Fitting a minibinder to an alphaproteobacterial lipoprotein

This site on a lipoprotein from Alphaproteobacteria poses a mixed chemical problem. Its strands carry aromatic rings alongside acidic and basic side chains, and a nearby loop is rich in aspartate. A binder has to cover the greasy parts while leaving the charges either paired or in water.

The target sequence: MKNLIKKGPVIRAFFFSSLFIFYSCSHSKNTEQNLNFFSDQQKSNVEIFTVRDFYTQGKYQLYFDVFNKNEDVTIGRMAIYIFNKDCDDVPDDAKSNNILYSNHVFIGPYKNGVITFFPRKRLKCYTVKGFEKYL

The starting binder, 73 residues long: QRYRSVRFTEEENRLLDAFVRVEFYQRNRNNPYYRDPLSPEEERILRRRSRRFLRAARKDPRLRAYLEEFLRR

A model of the two together, with the target as the first chain:
Amino acid sequence: MKNLIKKGPVIRAFFFSSLFIFYSCSHSKNTEQNLNFFSDQQKSNVEIFTVRDFYTQGKYQLYFDVFNKNEDVTIGRMAIYIFNKDCDDVPDDAKSNNILYSNHVFIGPYKNGVITFFPRKRLKCYTVKGFEKYL
Amino acid sequence: QRYRSVRFTEEENRLLDAFVRVEFYQRNRNNPYYRDPLSPEEERILRRRSRRFLRAARKDPRLRAYLEEFLRR
Repeated sequence: MKNLIKKGPVIRAFFFSSLFIFYSCSHSKNTEQNLNFFSDQQKSNVEIFTVRDFYTQGKYQLYFDVFNKNEDVTIGRMAIYIFNKDCDDVPDDAKSNNILYSNHVFIGPYKNGVITFFPRKRLKCYTVKGFEKYL
Repeated sequence: QRYRSVRFTEEENRLLDAFVRVEFYQRNRNNPYYRDPLSPEEERILRRRSRRFLRAARKDPRLRAYLEEFLRR
């Protein structure tokens, strides 16, 4: 149904869903995510093939070597979750309250690059939170 | 996925960077959308450093493990 109620208010459109809620609601969430971060598909098109750490000029650095397989978005920044426990004890898809943001980069379609983080110390495990678009 | 970092010295890192750049250049030689070609001089320098990394990896189990993991991808 419909209807629109044949031309009534509830809903229909909005009703868009019921609820709701439309779902508008879901709508709002999607809109917020689309402004800044890669979609899940875009995220899956970023290959991470090396994670390395070292000191240079007295500063500790953490490198993610990446290849951007997306044809239509440029990586502007990366965010990771960090864990102070062995990766064998970290579930897949794990999230944490400890989030690091990388330097700003420009890694365009079909380019490789290095994304750098500056944690205070080496930690045991990292997962990817997401990638921000270069605007 | 979950990631651990591997510690490198600055020199190892420089050689590894060259290896990675050469490998991606080769993997993308037939990709019409790849827009980061190396000049002949840059390529020559990076290939020399990449060969040094490969030689080091034959002798160092830690570097060899990283090389093998990279090549799986």

All the structures and outcomes here are computed, with each predicted complex scored at its interface, and none is measured. Each mutant alters only the binder and is compared with the parent, the best design up to that point.

What does Val6Leu + Tyr33Lys do? It is inferior to the parent by the score. Val6 paired its backbone with the target's Val51 and Asp53, while Leu6 bonds only to Asp53. Lys33 still rests on the target's Tyr110 and adds a salt bridge to Glu71. The looser backbone pairing may outweigh that gain, though neither change is tested alone.

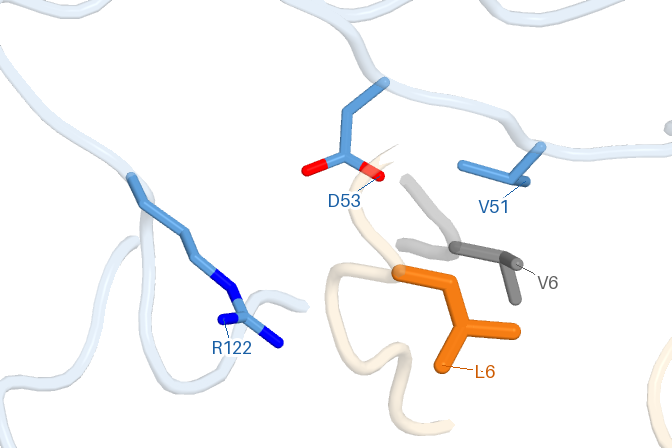
Val6Leu near the target's Val51, Asp53 and Arg122, with the old side chain gray, the new one orange and target residues blue. Only one of the repeated predictions is pictured each time, with dashes for its possible hydrogen bonds; the text goes by what most predictions agree on, which may be fewer bonds.

How does Arg4Ile + Val20Pro + Phe24Ala + Phe70His fare? It scores far below the parent and yields no reliable pose. Arg4 formed salt bridges with the target's Asp86 and Asp88, and the other three residues all lay against its Phe49. Lost charge pairs, lost hydrophobic surface and a proline within the first helix are all plausible causes.

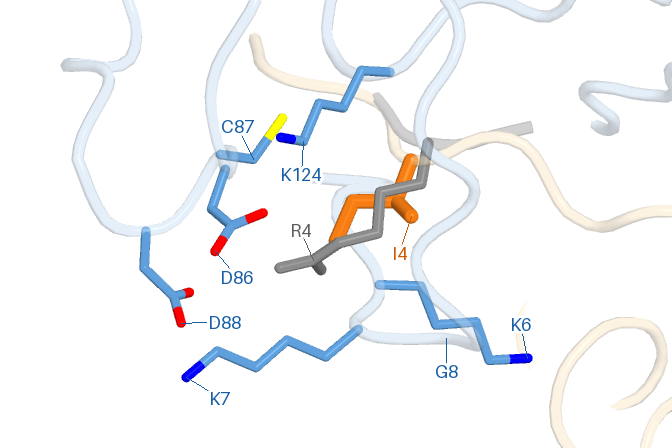
Arg4Ile with the target's Asp86, Cys87, Asp88 and Lys124.

What about Arg2Gln + Phe70Gln? By the score, this is far inferior. Gln2 keeps the hydrogen bonds to the backbone of the target's Cys87 and Val90, but the salt bridge to Asp92 becomes a neutral hydrogen bond. Position 70 leaves the target's Phe49 for Thr50. Giving up either the charge pair or the aromatic contact could be costly.

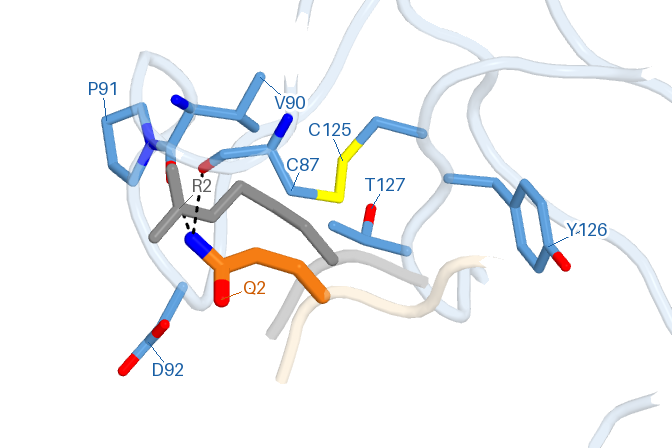
Arg2Gln by the target's Cys87, Val90 and Asp92, with the old binder laid onto the new pose.

Where does Ser5Pro + Asn28Phe land? The score puts it below the parent. Pro5 keeps a backbone hydrogen bond to the target's Arg122 but has no hydroxyl for the side-chain bond that serine made. Phe28 settles against the target's Phe67, which asparagine only grazed. That contact looks favorable, so the proline is the likelier liability.

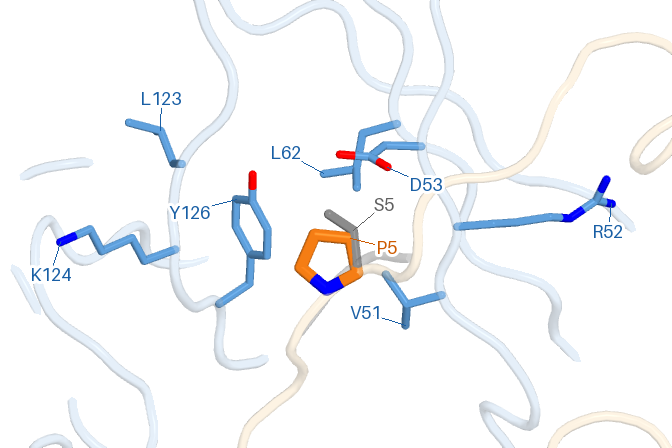
Ser5Pro among the target's Val51, Arg52, Asp53 and Tyr126.

And Val6Leu + Phe8Leu + Asn28Phe + Arg35Lys? This mutant is superior by the score, and all four changes pass into the new parent. Leu6 and Leu8 preserve the backbone pairing with the target's Val51 and Asp53, and Leu8 takes over the contact with Arg52. Lys35 loses a backbone hydrogen bond to the target's Lys111, while Phe28 again meets Phe67. The added ring contact is a reasonable explanation, but the credit belongs to the group.

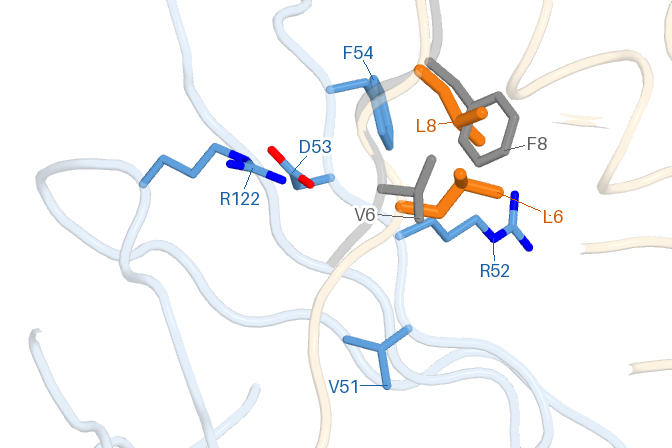
Val6Leu and Phe8Leu along the target's Val51, Arg52, Asp53 and Phe54.

What comes of Arg2Leu + Leu8Phe + Glu10Arg + Arg73Gln? A far inferior score. Leu2 still touches the target's Cys87, Val90 and Cys125 but forms none of arginine's hydrogen bonds or its salt bridge. Position 10 loses its hydrogen bond to the target's Thr56, and position 73 lets go of Ile48 and Phe49. Phe8 behaves like the leucine it replaces, so the other three changes probably account for the drop.

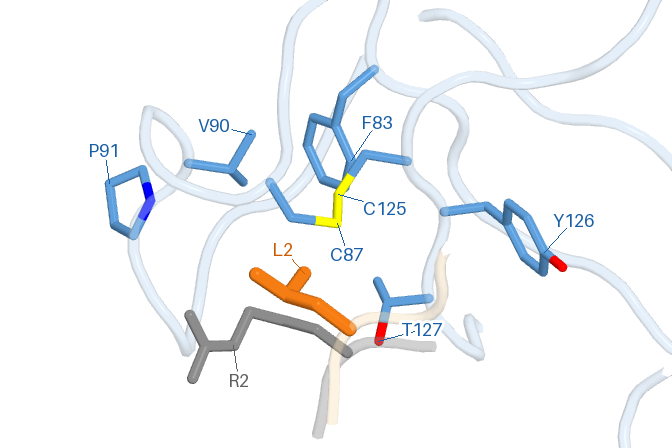
Arg2Leu beside the target's Cys87, Val90, Pro91 and Cys125.

How does Arg4Asn + Thr9Phe compare? It is far inferior by the score, and the prediction finds no dependable placement. Asparagine is shorter than arginine and has no charge to offer the target's Asp86 and Asp88. Thr9 only brushed the target's Phe54, which points toward position 4, although a bulky ring at 9 could also disrupt the fit.

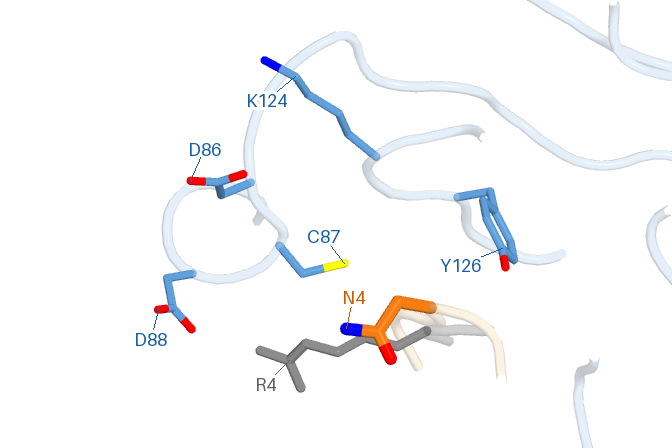
Arg4Asn with the target's Asp86, Cys87 and Asp88.

What happens with Tyr33Phe + Phe70Leu? The score falls far short of the parent's. Phe33 stays on the target's Tyr110, whereas Leu70 shifts from Phe49 to Thr50, just as glutamine did. This suggests that being hydrophobic is not enough at position 70 and that the ring's shape or reach matters, though the missing hydroxyl at 33 may contribute.

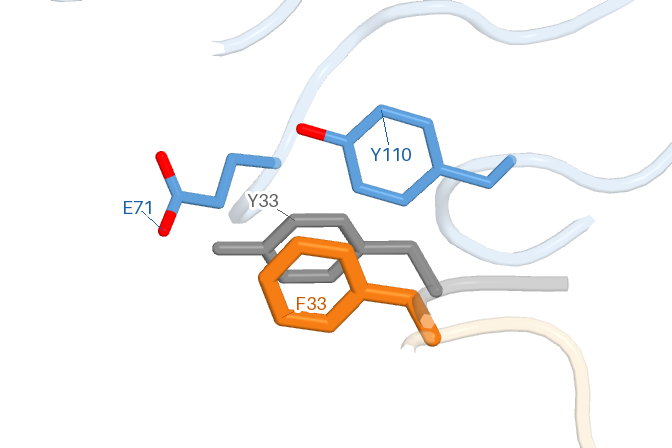
Tyr33Phe near the target's Glu71 and Tyr110, with the old binder laid onto the new pose.

What is the effect of Arg7Glu + Phe28Asn? The pair proves far inferior by the score. Arg7 made a salt bridge with the target's Asp53 while sitting close to the like charge of Arg122, and Glu7 bridges to Arg122 instead. Asn28 still touches the target's Phe67, with less nonpolar surface to offer. The smaller side chain may matter, but the contacts do not clearly explain so large a loss.

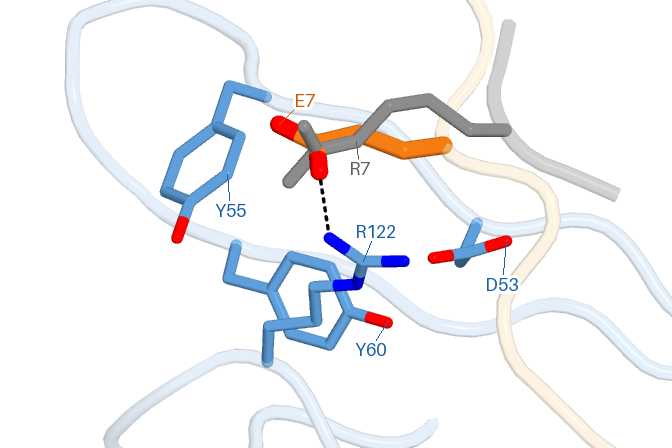
Arg7Glu among the target's Asp53, Tyr55, Tyr60 and Arg122.

How about Asp17Ala + Phe24Ile? The score rates it superior, so both changes are carried forward. Asp17 formed a salt bridge with the target's Arg52 but also lay near the negative Asp65, and Ala17 simply rests against Arg52. Ile24 keeps phenylalanine's contacts with the target's Phe49, Phe67 and Asn112. Relief from repulsion may repay the lost salt bridge, or isoleucine may fit more snugly.

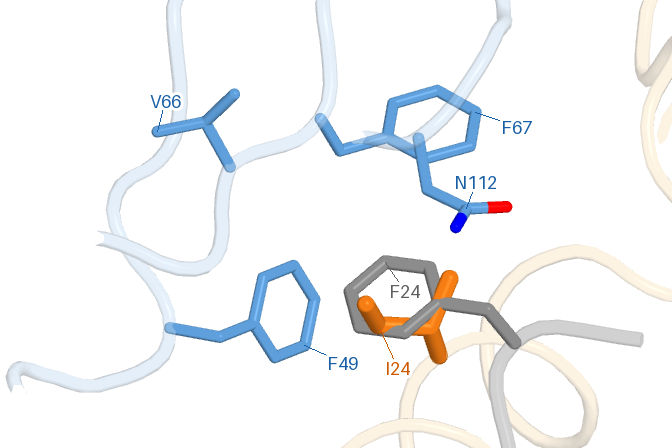
Phe24Ile against the target's Phe49, Val66, Phe67 and Asn112.

What does Arg2Tyr do by itself? It comes out inferior by the score. The ring reaches the target's Phe83 and Thr127, and its hydrogen bonds go to the backbone of Pro91, Asp93 and Ala94. Arginine's bonds to the target's Cys87 and Val90 are gone, as is the salt bridge to Asp92. Aromatic packing apparently cannot make up for a positive charge in this acidic loop.

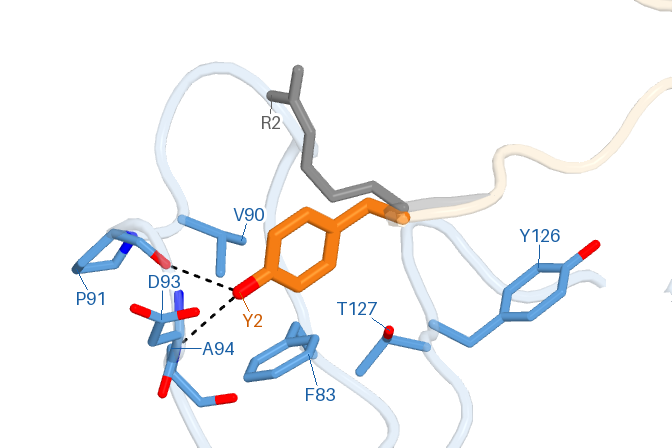
Arg2Tyr with the target's Phe83, Val90, Pro91, Asp93 and Ala94.

And Tyr66Trp on its own? It is superior by the score and joins the parent. On the binder's third helix, tryptophan both hydrogen-bonds to the target's Thr50 and lies against it, as tyrosine did. The larger ring may cover that spot more fully, but the contacts themselves do not account for the gain.

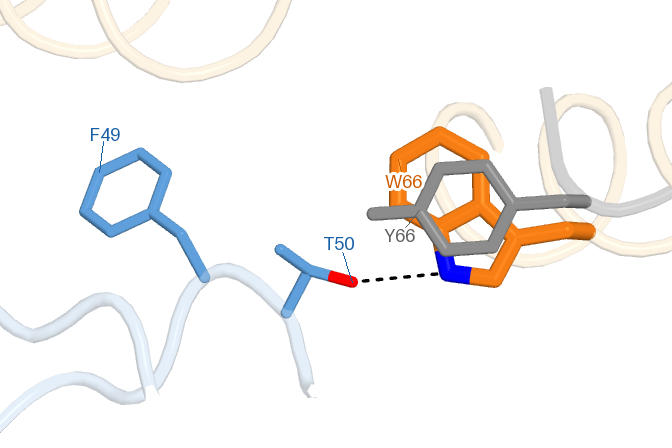
Tyr66Trp next to the target's Phe49 and Thr50.

Where does Arg7Pro + Ala17Thr + Phe28Asn + Trp66Tyr stand? Far below the parent, by the score. Proline has no backbone NH, and position 7 loses its hydrogen bond to the target's Asp53. Thr17 gains one to the target's Arg52, but Tyr66 makes none to Thr50. Phe28 had come to span the target's Phe49, Phe67 and Lys69, while Asn28 reaches only Phe67. Several losses probably add up.

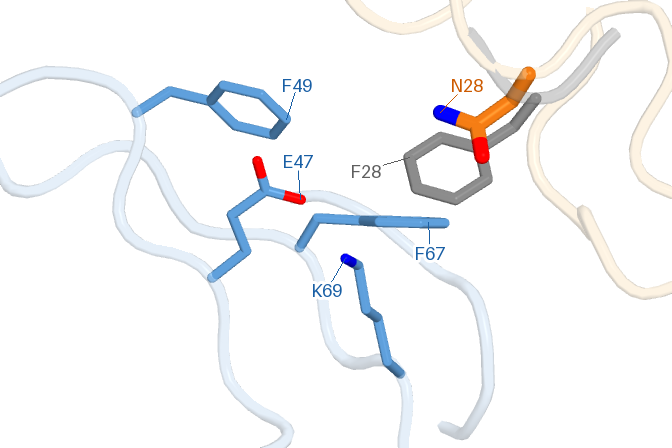
Phe28Asn near the target's Glu47, Phe49, Phe67 and Lys69.

What follows from Arg4Leu + Leu6Lys? This mutant scores as far inferior. Leu4 has no lasting target contact, where arginine touched Cys87 and paired with Asp88. Lys6 loses the backbone bond to the target's Asp53 and only skims that residue and Arg122. Every replacement of Arg4 has now come with a large drop, though always alongside other changes.

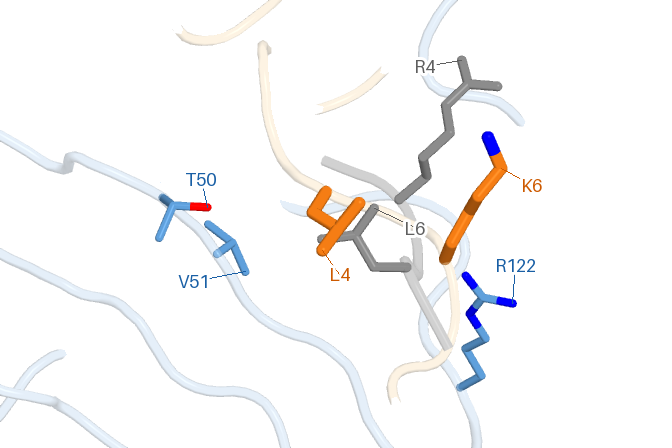
Arg4Leu and Leu6Lys with the target's Thr50, Val51 and Arg122, the old binder laid onto the new pose.

How does Gln1His + Arg2Lys + Ser5Gly + Arg7Asn turn out? It is about level by the score, and the parent stays. Lys2 preserves the salt bridge to the target's Asp92 and the bonds to Cys87 and Val90, while Asn7 keeps the backbone bond to Asp53 without putting a positive charge near Arg122. His1 gives up a hydrogen bond to the target's Asp93, and Gly5 gives up those to Asp53 and Arg122. Either those bonds matter little or gains elsewhere offset them.

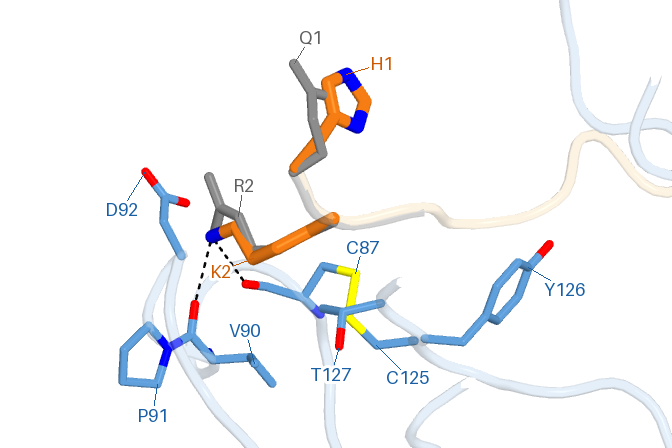
Arg2Lys and Gln1His by the target's Cys87, Val90, Asp92 and Thr127.

What about Arg27Asp? The score judges it far inferior. Arg27, on the first helix, formed a salt bridge with the target's Glu47 and lay against Phe49, whereas aspartate holds no stable contact with the target. This change alone causes the drop, probably because a short, negative side chain can neither cover the ring nor pair with the glutamate.

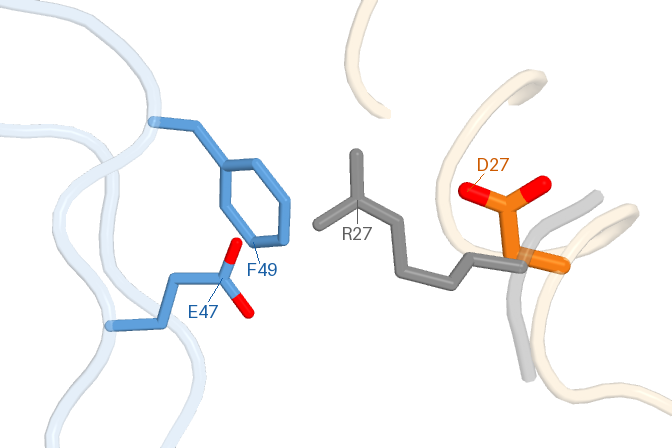
Arg27Asp beside the target's Glu47 and Phe49.

The best design overall carries Val6Leu + Phe8Leu + Asp17Ala + Phe24Ile + Asn28Phe + Arg35Lys + Tyr66Trp. By the score it is far superior to the start, and its interface is predicted with confidence.

Its sequence: QRYRSLRLTEEENRLLAAFVRVEIYQRFRNNPYYKDPLSPEEERILRRRSRRFLRAARKDPRLRAWLEEFLRR

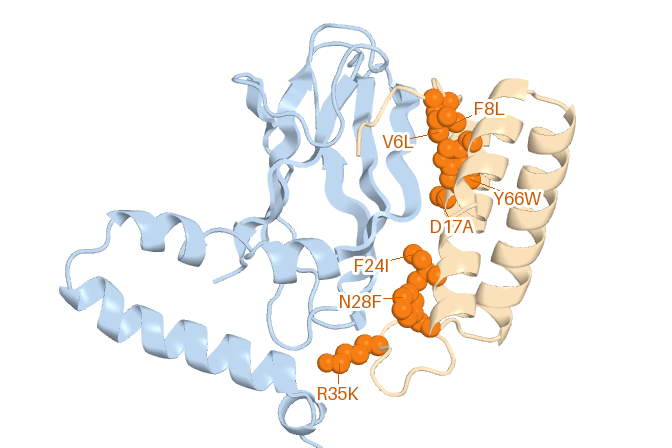
The whole final complex, with the target pale blue, the binder pale orange and the side chains that differ from the start as orange spheres.

The predictions favor positive side chains facing this target's acidic spots: arginine or lysine at binder position 2 for Asp92, arginine at 4 for Asp88, and arginine at 27 for Glu47. Positions 2 and 27 have the firmest evidence, since each was changed alone. They also favor a binder backbone that can hydrogen-bond to the target's Tyr126 from position 3 and to Asp53 from positions 6 to 8.

Over the target's Phe49 and Phe67, the preferred cover is hydrophobic, with Val20, Ile24, Phe28 and Phe70 from the binder. Tryptophan at 66 is favored against the target's Thr50, and the best design has a small, neutral alanine at 17, between the target's opposite charges at Arg52 and Asp65.

The predictions argue against removing the positive charge at 2 or 4 and against reversing it at 27. Judging from mutants with several changes, it also seems best to avoid proline at 5, 7 or 20 and to keep the rings at 28 and 70.